Scientist: The target is a bacterial lipocalin-like domain-containing protein: MITAEDVHGTWRLTAVRAVDASGAPLPDPYGPVPMGRLVLRPDGRMIAMVSDGRTALPPGAVRAYASYCGNYVVEDATLKTLVDAAHLPSMVGTIAVRRLELHDGELSLLPPRQPDGRQHDLRWERAGPA

The starting binder is a nanobody, numbered sequentially rather than by an antibody scheme: QVQLQESGGGLVQAGGSLRLSCAASGGTKDITVMAWFRQAPGKAREFAAGIFPLFRKTDYEDSVKGRFTISRDNAKNTMYLQMNSLKPEDTAVYYCAATDDEENVRVGDEDNMDYWGKGTQVTVSS

Predicted starting complex, target first:
């Protein structure tokens, strides 16, 4: 069972994958060069940011970006954050829920499936001390 | 279903203290928010203090901040409201409320609360 101690520290985003309701691959939500940081402190504070990390985007494109922070716990292999600031104002004051999977040092952070069944999988590698 | 029972109300002089208790029973492991609301005579019921037990995070209405302290004893499934420096305007029926909803829950929103106690009277005399 994954615990908070297992995931403390600073993580660097390596990939963001998406699949549809049937499990078939979809285009990567943050492009071919995602960039992000996830910091989970022992004091129960966290921050996450994720962005399309390409230096230049095609003309007219909007850079994909998401961020939030708050107090977190890990319960039943699930990261739960009481959000106090976020890129999306509707997240503030709510509980953000992400399932955790840890395999060979790679952390997968899985938000709930979207109403149409799409599932995102944010993949991270450790970038700093636990 | 979750059942809530308040106790600890009573008559107290201005400047005094009271401690309210809210005992929770039933399916209490899934409670995401517990809160105290109060209703003064002739007024709408209003938020006073709340707690997200899992996060040990508390929130207070501005008029009680610094005077009231909310806490929870997880072993007893009991929430407490320590009320210090009481004023006559704190006179009200105090209600314990809770919800087990995990989505879009805000502690100060009466409409988010699924479970309510019967209330306990607090009277602060001058």
């Amino acid at each position: 069972m994954i615990t908070a101690e297992d995931v403390h520290g600073t993580w660097r985003l390596t990939a963001v994958r998406a699949v549809d309701a049937s499990g078939a691959p979809l285009p990567d939500p943050y492009g071919p060069v995602p960039m992000g940081r996830l910091v989970l402190r022992p004091d129960g504070r966290m921050i996450a940011m994720v962005s399309d990390g390409r230096t230049a985007l095609p003309p007219g494109a909007v850079r994909a970006y998401a961020s939030y922070c708050g107090n977190y716990v890990v319960e039943d292999a699930t990261l739960k954050t009481l959000v106090d600031a976020a890129h999306l104002p509707s997240m503030v004051g709510t509980i953000a829920v992400r399932r955790l999977e840890l395999h060979d040092g790679e952390l997968s952070l899985l938000p709930p499936r979207q109403p149409d069944g799409r599932q995102h999988d944010l993949r991270w590698e450790r970038a700093g001390p636990a | 279903q979750v059942q809530l029972q308040e106790s600890g109300g009573g008559l107290v002089q201005a400047g005094g203290s009271l401690r309210l208790s809210c005992a929770a029973s039933g399916g209490t492991k899934d409670i995401t928010v517990m809160a105290w609301f109060r209703q003064a005579p002739g007024k709408a019921r209003e938020f006073a203090a709340g707690i997200f037990p899992l996060f040990r995070k508390t929130d207070y209405e501005d008029s009680v901040k610094g005077r009231f302290t909310i806490s929870r004893d997880n072993a007893k499934n009991t929430m407490y409201l320590q009320m210090n420096s009481l004023k006559p305007e704190d006179t009200a029926v105090y209600y314990c409320a809770a919800t087990d909803d995990e989505e879009n829950v805000r502690v100060g929103d009466e409409d988010n609360m699924d479970y309510w106690g019967k209330g306990t009277q607090v009277t602060v005399s001058s």

How does it sit?

Colleague: Every structure and binding outcome here is computed, and none comes from an assay. The binder's CDR2 lies against the target's strands. Its F55 nestles among target N71, Y72, V73, K80, T81, L82 and I95, while its F52 and K57 touch L82 and its L54 touches V73. In CDR3, E102 forms a salt bridge with target K80, and R106 hydrogen-bonds to the backbone of target V92.

Scientist: What's the binding outcome of the candidate F52G/K57R?

Colleague: A large predicted reduction. Both original side chains lean on target L82, and the candidate has no reliable placement. Glycine removes a hydrophobic surface and arginine enlarges the charged group, but their effects can't be separated.

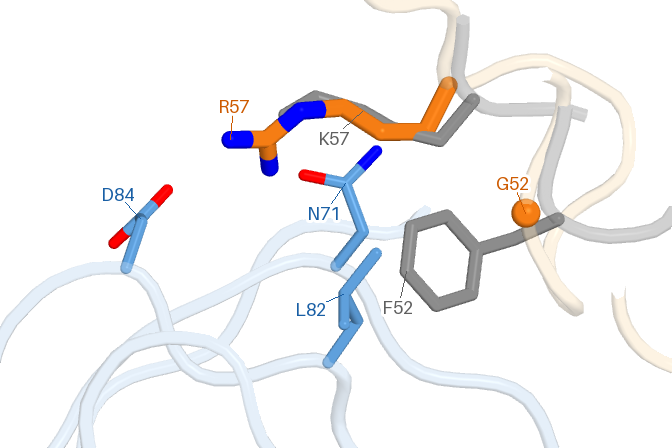
F52G/K57R overlaid on the earlier pose near target N71, L82 and D84, with old side chains gray, new ones orange and target residues blue. Here and below, any dashes link polar atoms that lie close in one sampled model; the description keeps to bonds found in a majority of the models.

Scientist: Where does N104I stand relative to the best design so far, still the starting one?

Colleague: Behind it, by prediction. The binder's N104, in CDR3, only grazes target T94, yet with isoleucine the pose becomes uncertain. That contact explains little; perhaps a branched side chain restricts the loop.

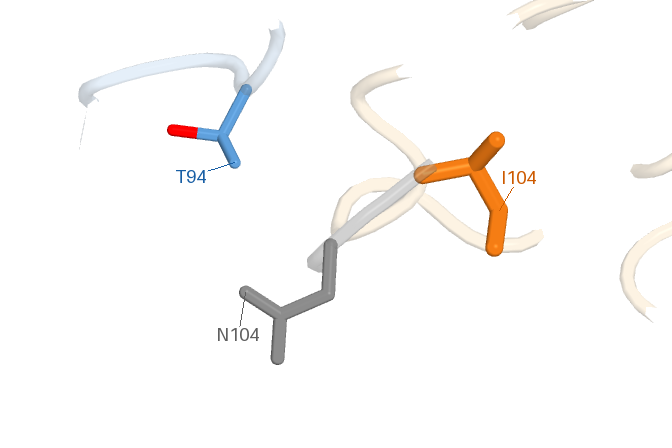
N104I overlaid on the earlier pose beside target T94.

Scientist: Does F52Y/F55L damage the interface?

Colleague: Yes, predicted binding suffers badly. No dependable pose replaces the contacts of binder F52 with target L82 and of F55 with its broad patch. One position gains a polar hydroxyl and the other loses its ring, and either could be responsible.

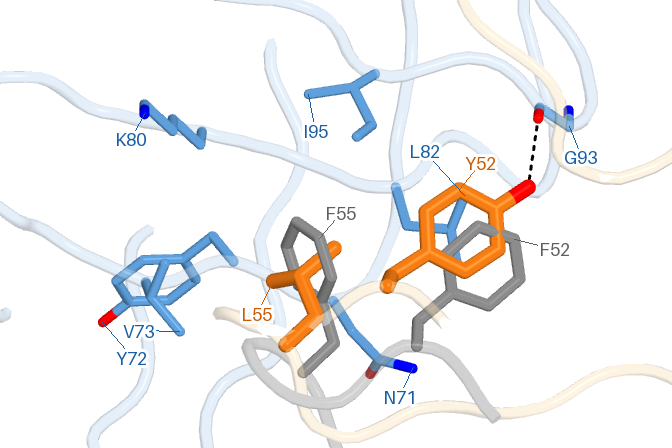
F52Y/F55L with target N71, Y72, V73, K80, L82, G93 and I95.

Scientist: Is F55Q alone a tighter or a looser binder?

Colleague: Much looser, as modelled, with no settled position on the target. A flexible, polar amide is probably a poor substitute for a flat ring against target V73, L82 and I95.

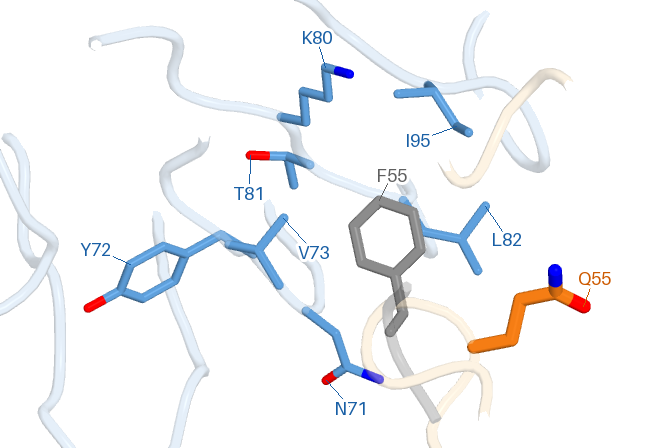
F55Q among target N71, Y72, V73, K80, T81, L82 and I95.

Scientist: Is binding gained or reduced with F52L?

Colleague: Gained, in the prediction. Where phenylalanine touches target L82, leucine meets I95 instead, and binder V105 gains a backbone-to-backbone hydrogen bond with I95. A smaller but still hydrophobic side chain may let CDR3 settle against that strand. F52L is carried forward.

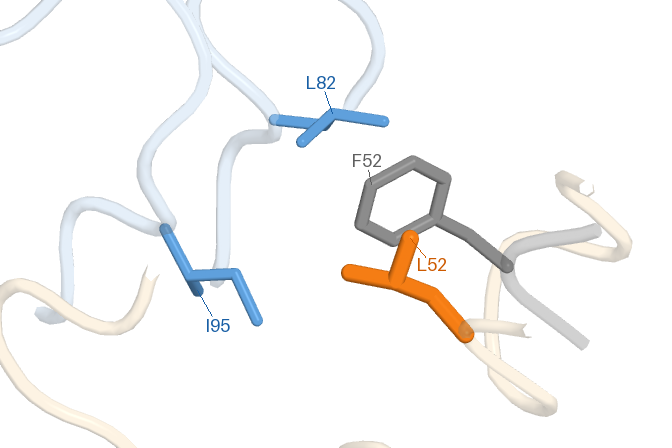
F52L with target L82 and I95.

Scientist: I'm thinking about E102D on top of that. Worth it?

Colleague: Probably, yes; a gain in binding is predicted. The binder's glutamate pairs with target K80 but also lies near the like-charged E75. Aspartate, one carbon shorter, keeps the salt bridge, apparently eases that repulsion and touches target V97. Next door, binder E103 gains a hydrogen bond to the V97 backbone and a salt bridge with target R98. This change stays too.

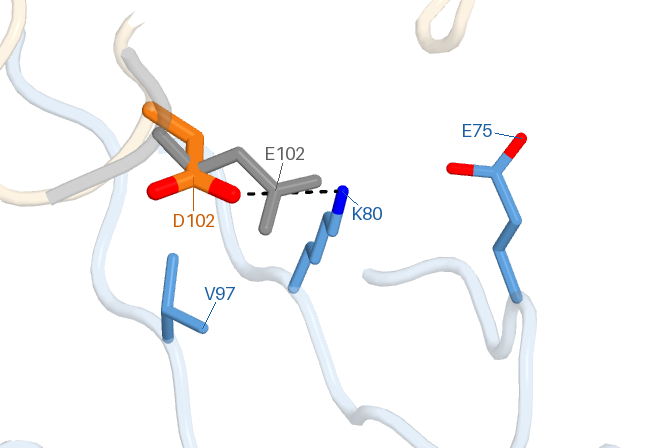
E102D with target E75, K80 and V97.

Scientist: What does E103W/V105M do to binding?

Colleague: It lowers predicted binding sharply, and the candidate can't be placed with confidence. Binder E103 holds target V97, R98 and P112, and tryptophan has no charge to offer R98. V105 bonds to target I95 through its backbone, which methionine could in principle do too. I suspect the lost charge, but this pair can't establish that.

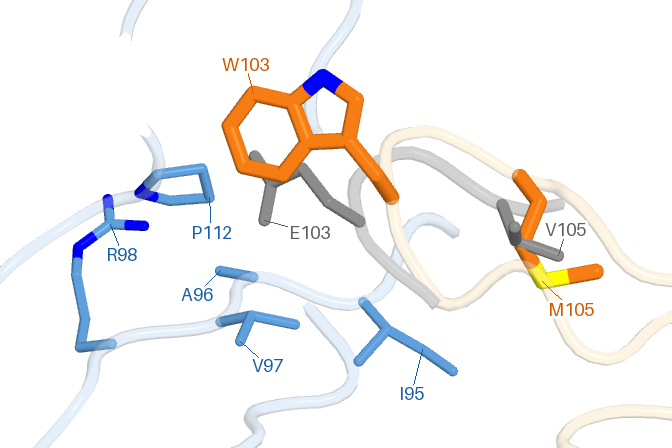
E103W/V105M with target I95, A96, V97, R98 and P112.

Scientist: How does N104G/N112S compare with the best design so far?

Colleague: It comes out ahead in the prediction. In that design N104 makes a backbone hydrogen bond with target I95, and glycine keeps it. Binder position 112, also in CDR3, has no lasting contact before or after. The contacts don't explain the gain, and neither change can take sole credit. Both are kept.

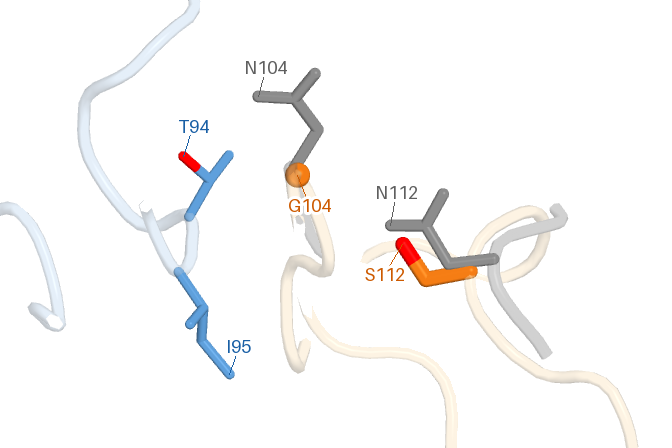
N104G/N112S with target T94 and I95.

Scientist: Does E103G harm the interface?

Colleague: Yes, the expected loss is large. The salt bridge to target R98, the hydrogen bond to V97 and the contact with P112 all go, leaving glycine just brushing I95 and V97. Binder F55 picks up target Y72, without making up the difference. The glutamate looks like an anchor for CDR3.

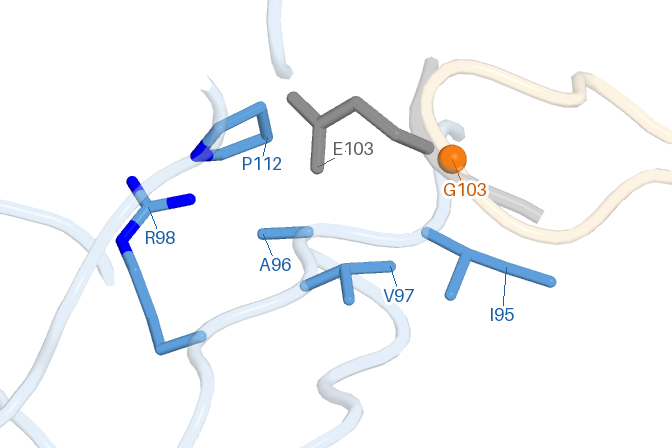
E103G with target I95, A96, V97, R98 and P112.

Scientist: Is F55L by itself tighter or looser than the best design so far?

Colleague: Predicted to be far looser. Phenylalanine spans target V73, K80, T81, L82 and I95, whereas leucine reaches only Y72 and V73. Taken with the glutamine result, this suggests the site needs the ring's breadth as well as its hydrophobicity.

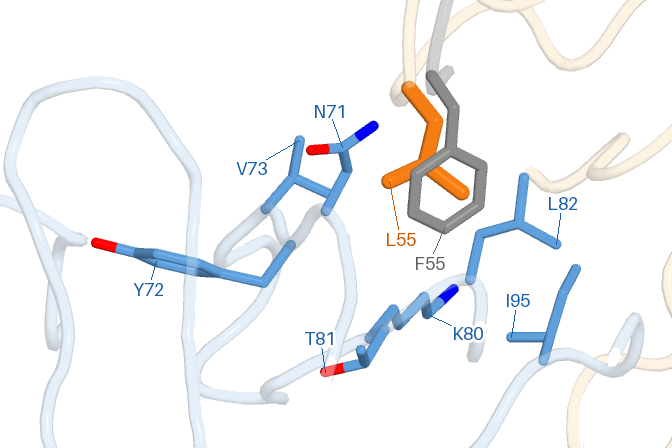
F55L among target N71, Y72, V73, K80, T81, L82 and I95.

Scientist: Does I31L/V33I gain or lose binding?

Colleague: It gains, as computed. Neither CDR1 position touches the target consistently, before or after. Binder V105, though, now rests against target I95, and R106 against G93. The pair may support CDR3 from within the nanobody, although I can't say which change matters. Both join the best design so far.

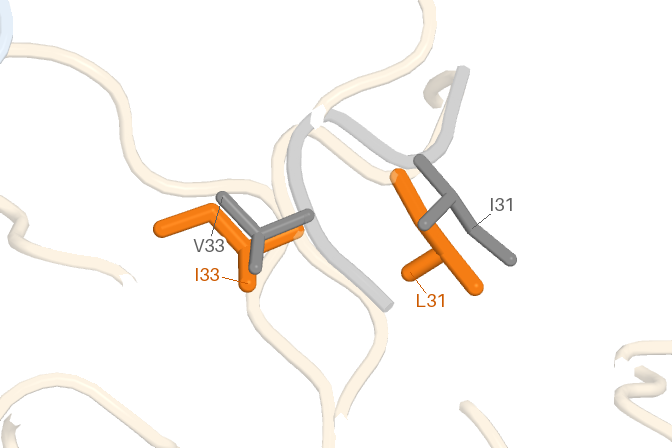
I31L/V33I, with no target residue near enough to draw.

Scientist: Would F55L/R106N be worth making?

Colleague: Probably not; binding is predicted to fall steeply, and no trustworthy pose emerges. Besides the F55 contacts, it risks those of binder R106, which hydrogen-bonds to the backbone of target S90 and V92 and lies along G93 and T94. Asparagine may be too short for that, but F55L is already costly alone, so R106N's share is unknown.

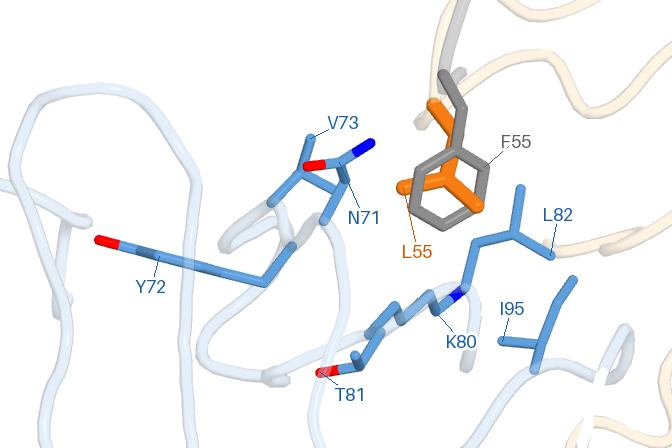
The F55L change of this pair with target N71, Y72, V73, K80, T81, L82 and I95.

Scientist: What's the outcome for G104S?

Colleague: A large drop in predicted binding. Serine keeps the backbone hydrogen bond to target I95, but the neighboring binder E103 loses its salt bridge with R98. Glycine may permit a loop shape that makes both bonds at once.

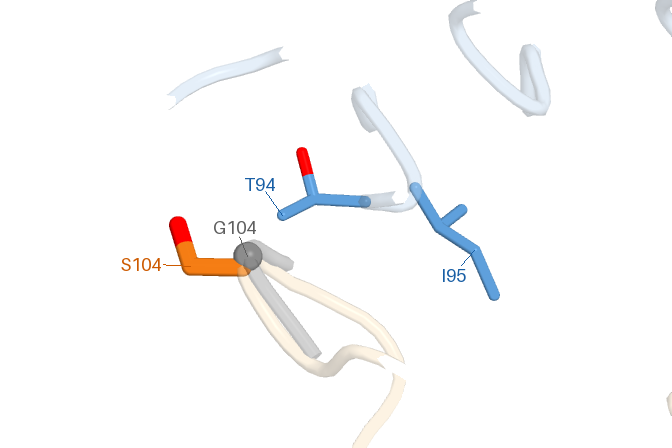
G104S beside target T94 and I95.

Scientist: Where does G104D stand?

Colleague: Far behind the best design so far, by prediction. The backbone bond to target I95 fades to a light touch. Binder D102 leaves target V97, and E103 loses its bonds to both V97 and R98. Another negative charge beside two acidic residues may add to the strain on the loop.

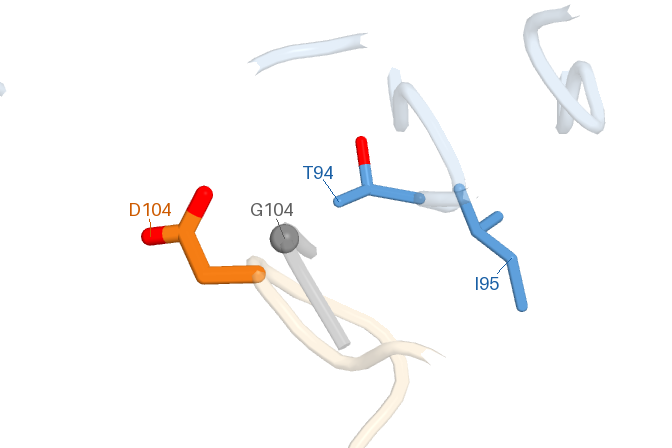
G104D beside target T94 and I95.

Scientist: And does G104A damage the interface?

Colleague: Yes, binding likely suffers, though the predicted loss is smaller than with serine or aspartate. The bond to target I95 survives, but binder E103 again parts from R98. Size alone can't be the reason, because the larger asparagine allows that salt bridge in the F52L/E102D design. Backbone shape is more plausible, since glycine and asparagine both tolerate unusual backbone angles.

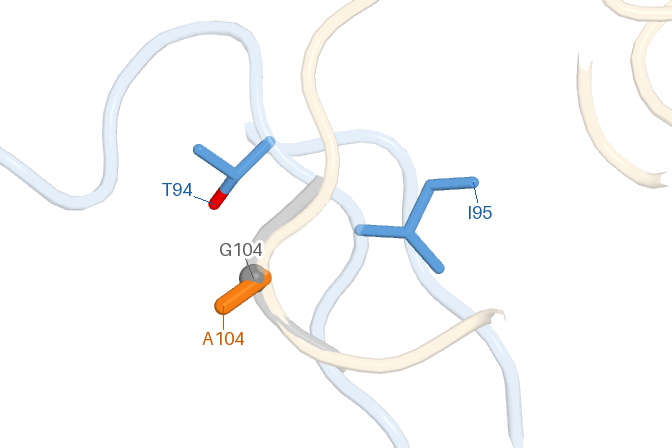
G104A beside target T94 and I95.

Scientist: So which design is best overall?

Colleague: The one carrying I31L/V33I/F52L/E102D/N104G/N112S, with a confidently modelled interface and far better predicted binding than the start: QVQLQESGGGLVQAGGSLRLSCAASGGTKDLTIMAWFRQAPGKAREFAAGILPLFRKTDYEDSVKGRFTISRDNAKNTMYLQMNSLKPEDTAVYYCAATDDDEGVRVGDEDSMDYWGKGTQVTVSS

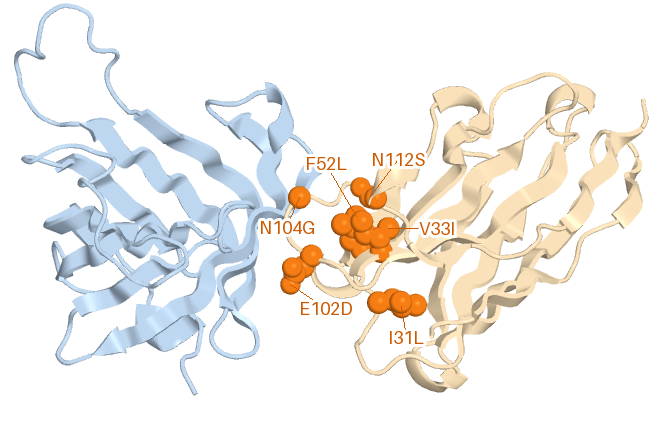
The whole final complex, with the target pale blue, the binder pale orange and side chains that differ from the start as orange spheres.

Scientist: What does this target want from a binder?

Colleague: The predictions favor a hydrophobic CDR2 paired with a CDR3 that follows the target's strand around I95. In CDR2, that means phenylalanine at 55 over target V73, K80, T81, L82 and I95, and leucine at 52 against I95. Binder L54 and K57 add flanking contacts, though neither is varied alone.

In CDR3, they favor a short acidic side chain at 102 for target K80, glutamate at 103 for R98 and V97, and glycine at 104, whose backbone joins that of V105 in bonding to I95. Binder R106 supplies a long reach to the backbone of target S90 and V92, and L31 and I33 seem to help indirectly as a pair.

They disfavor trading the ring at 55 for leucine or glutamine, crowding target E75 with negative charge, stripping the side chain from 103, and putting alanine, serine, aspartate or isoleucine at 104.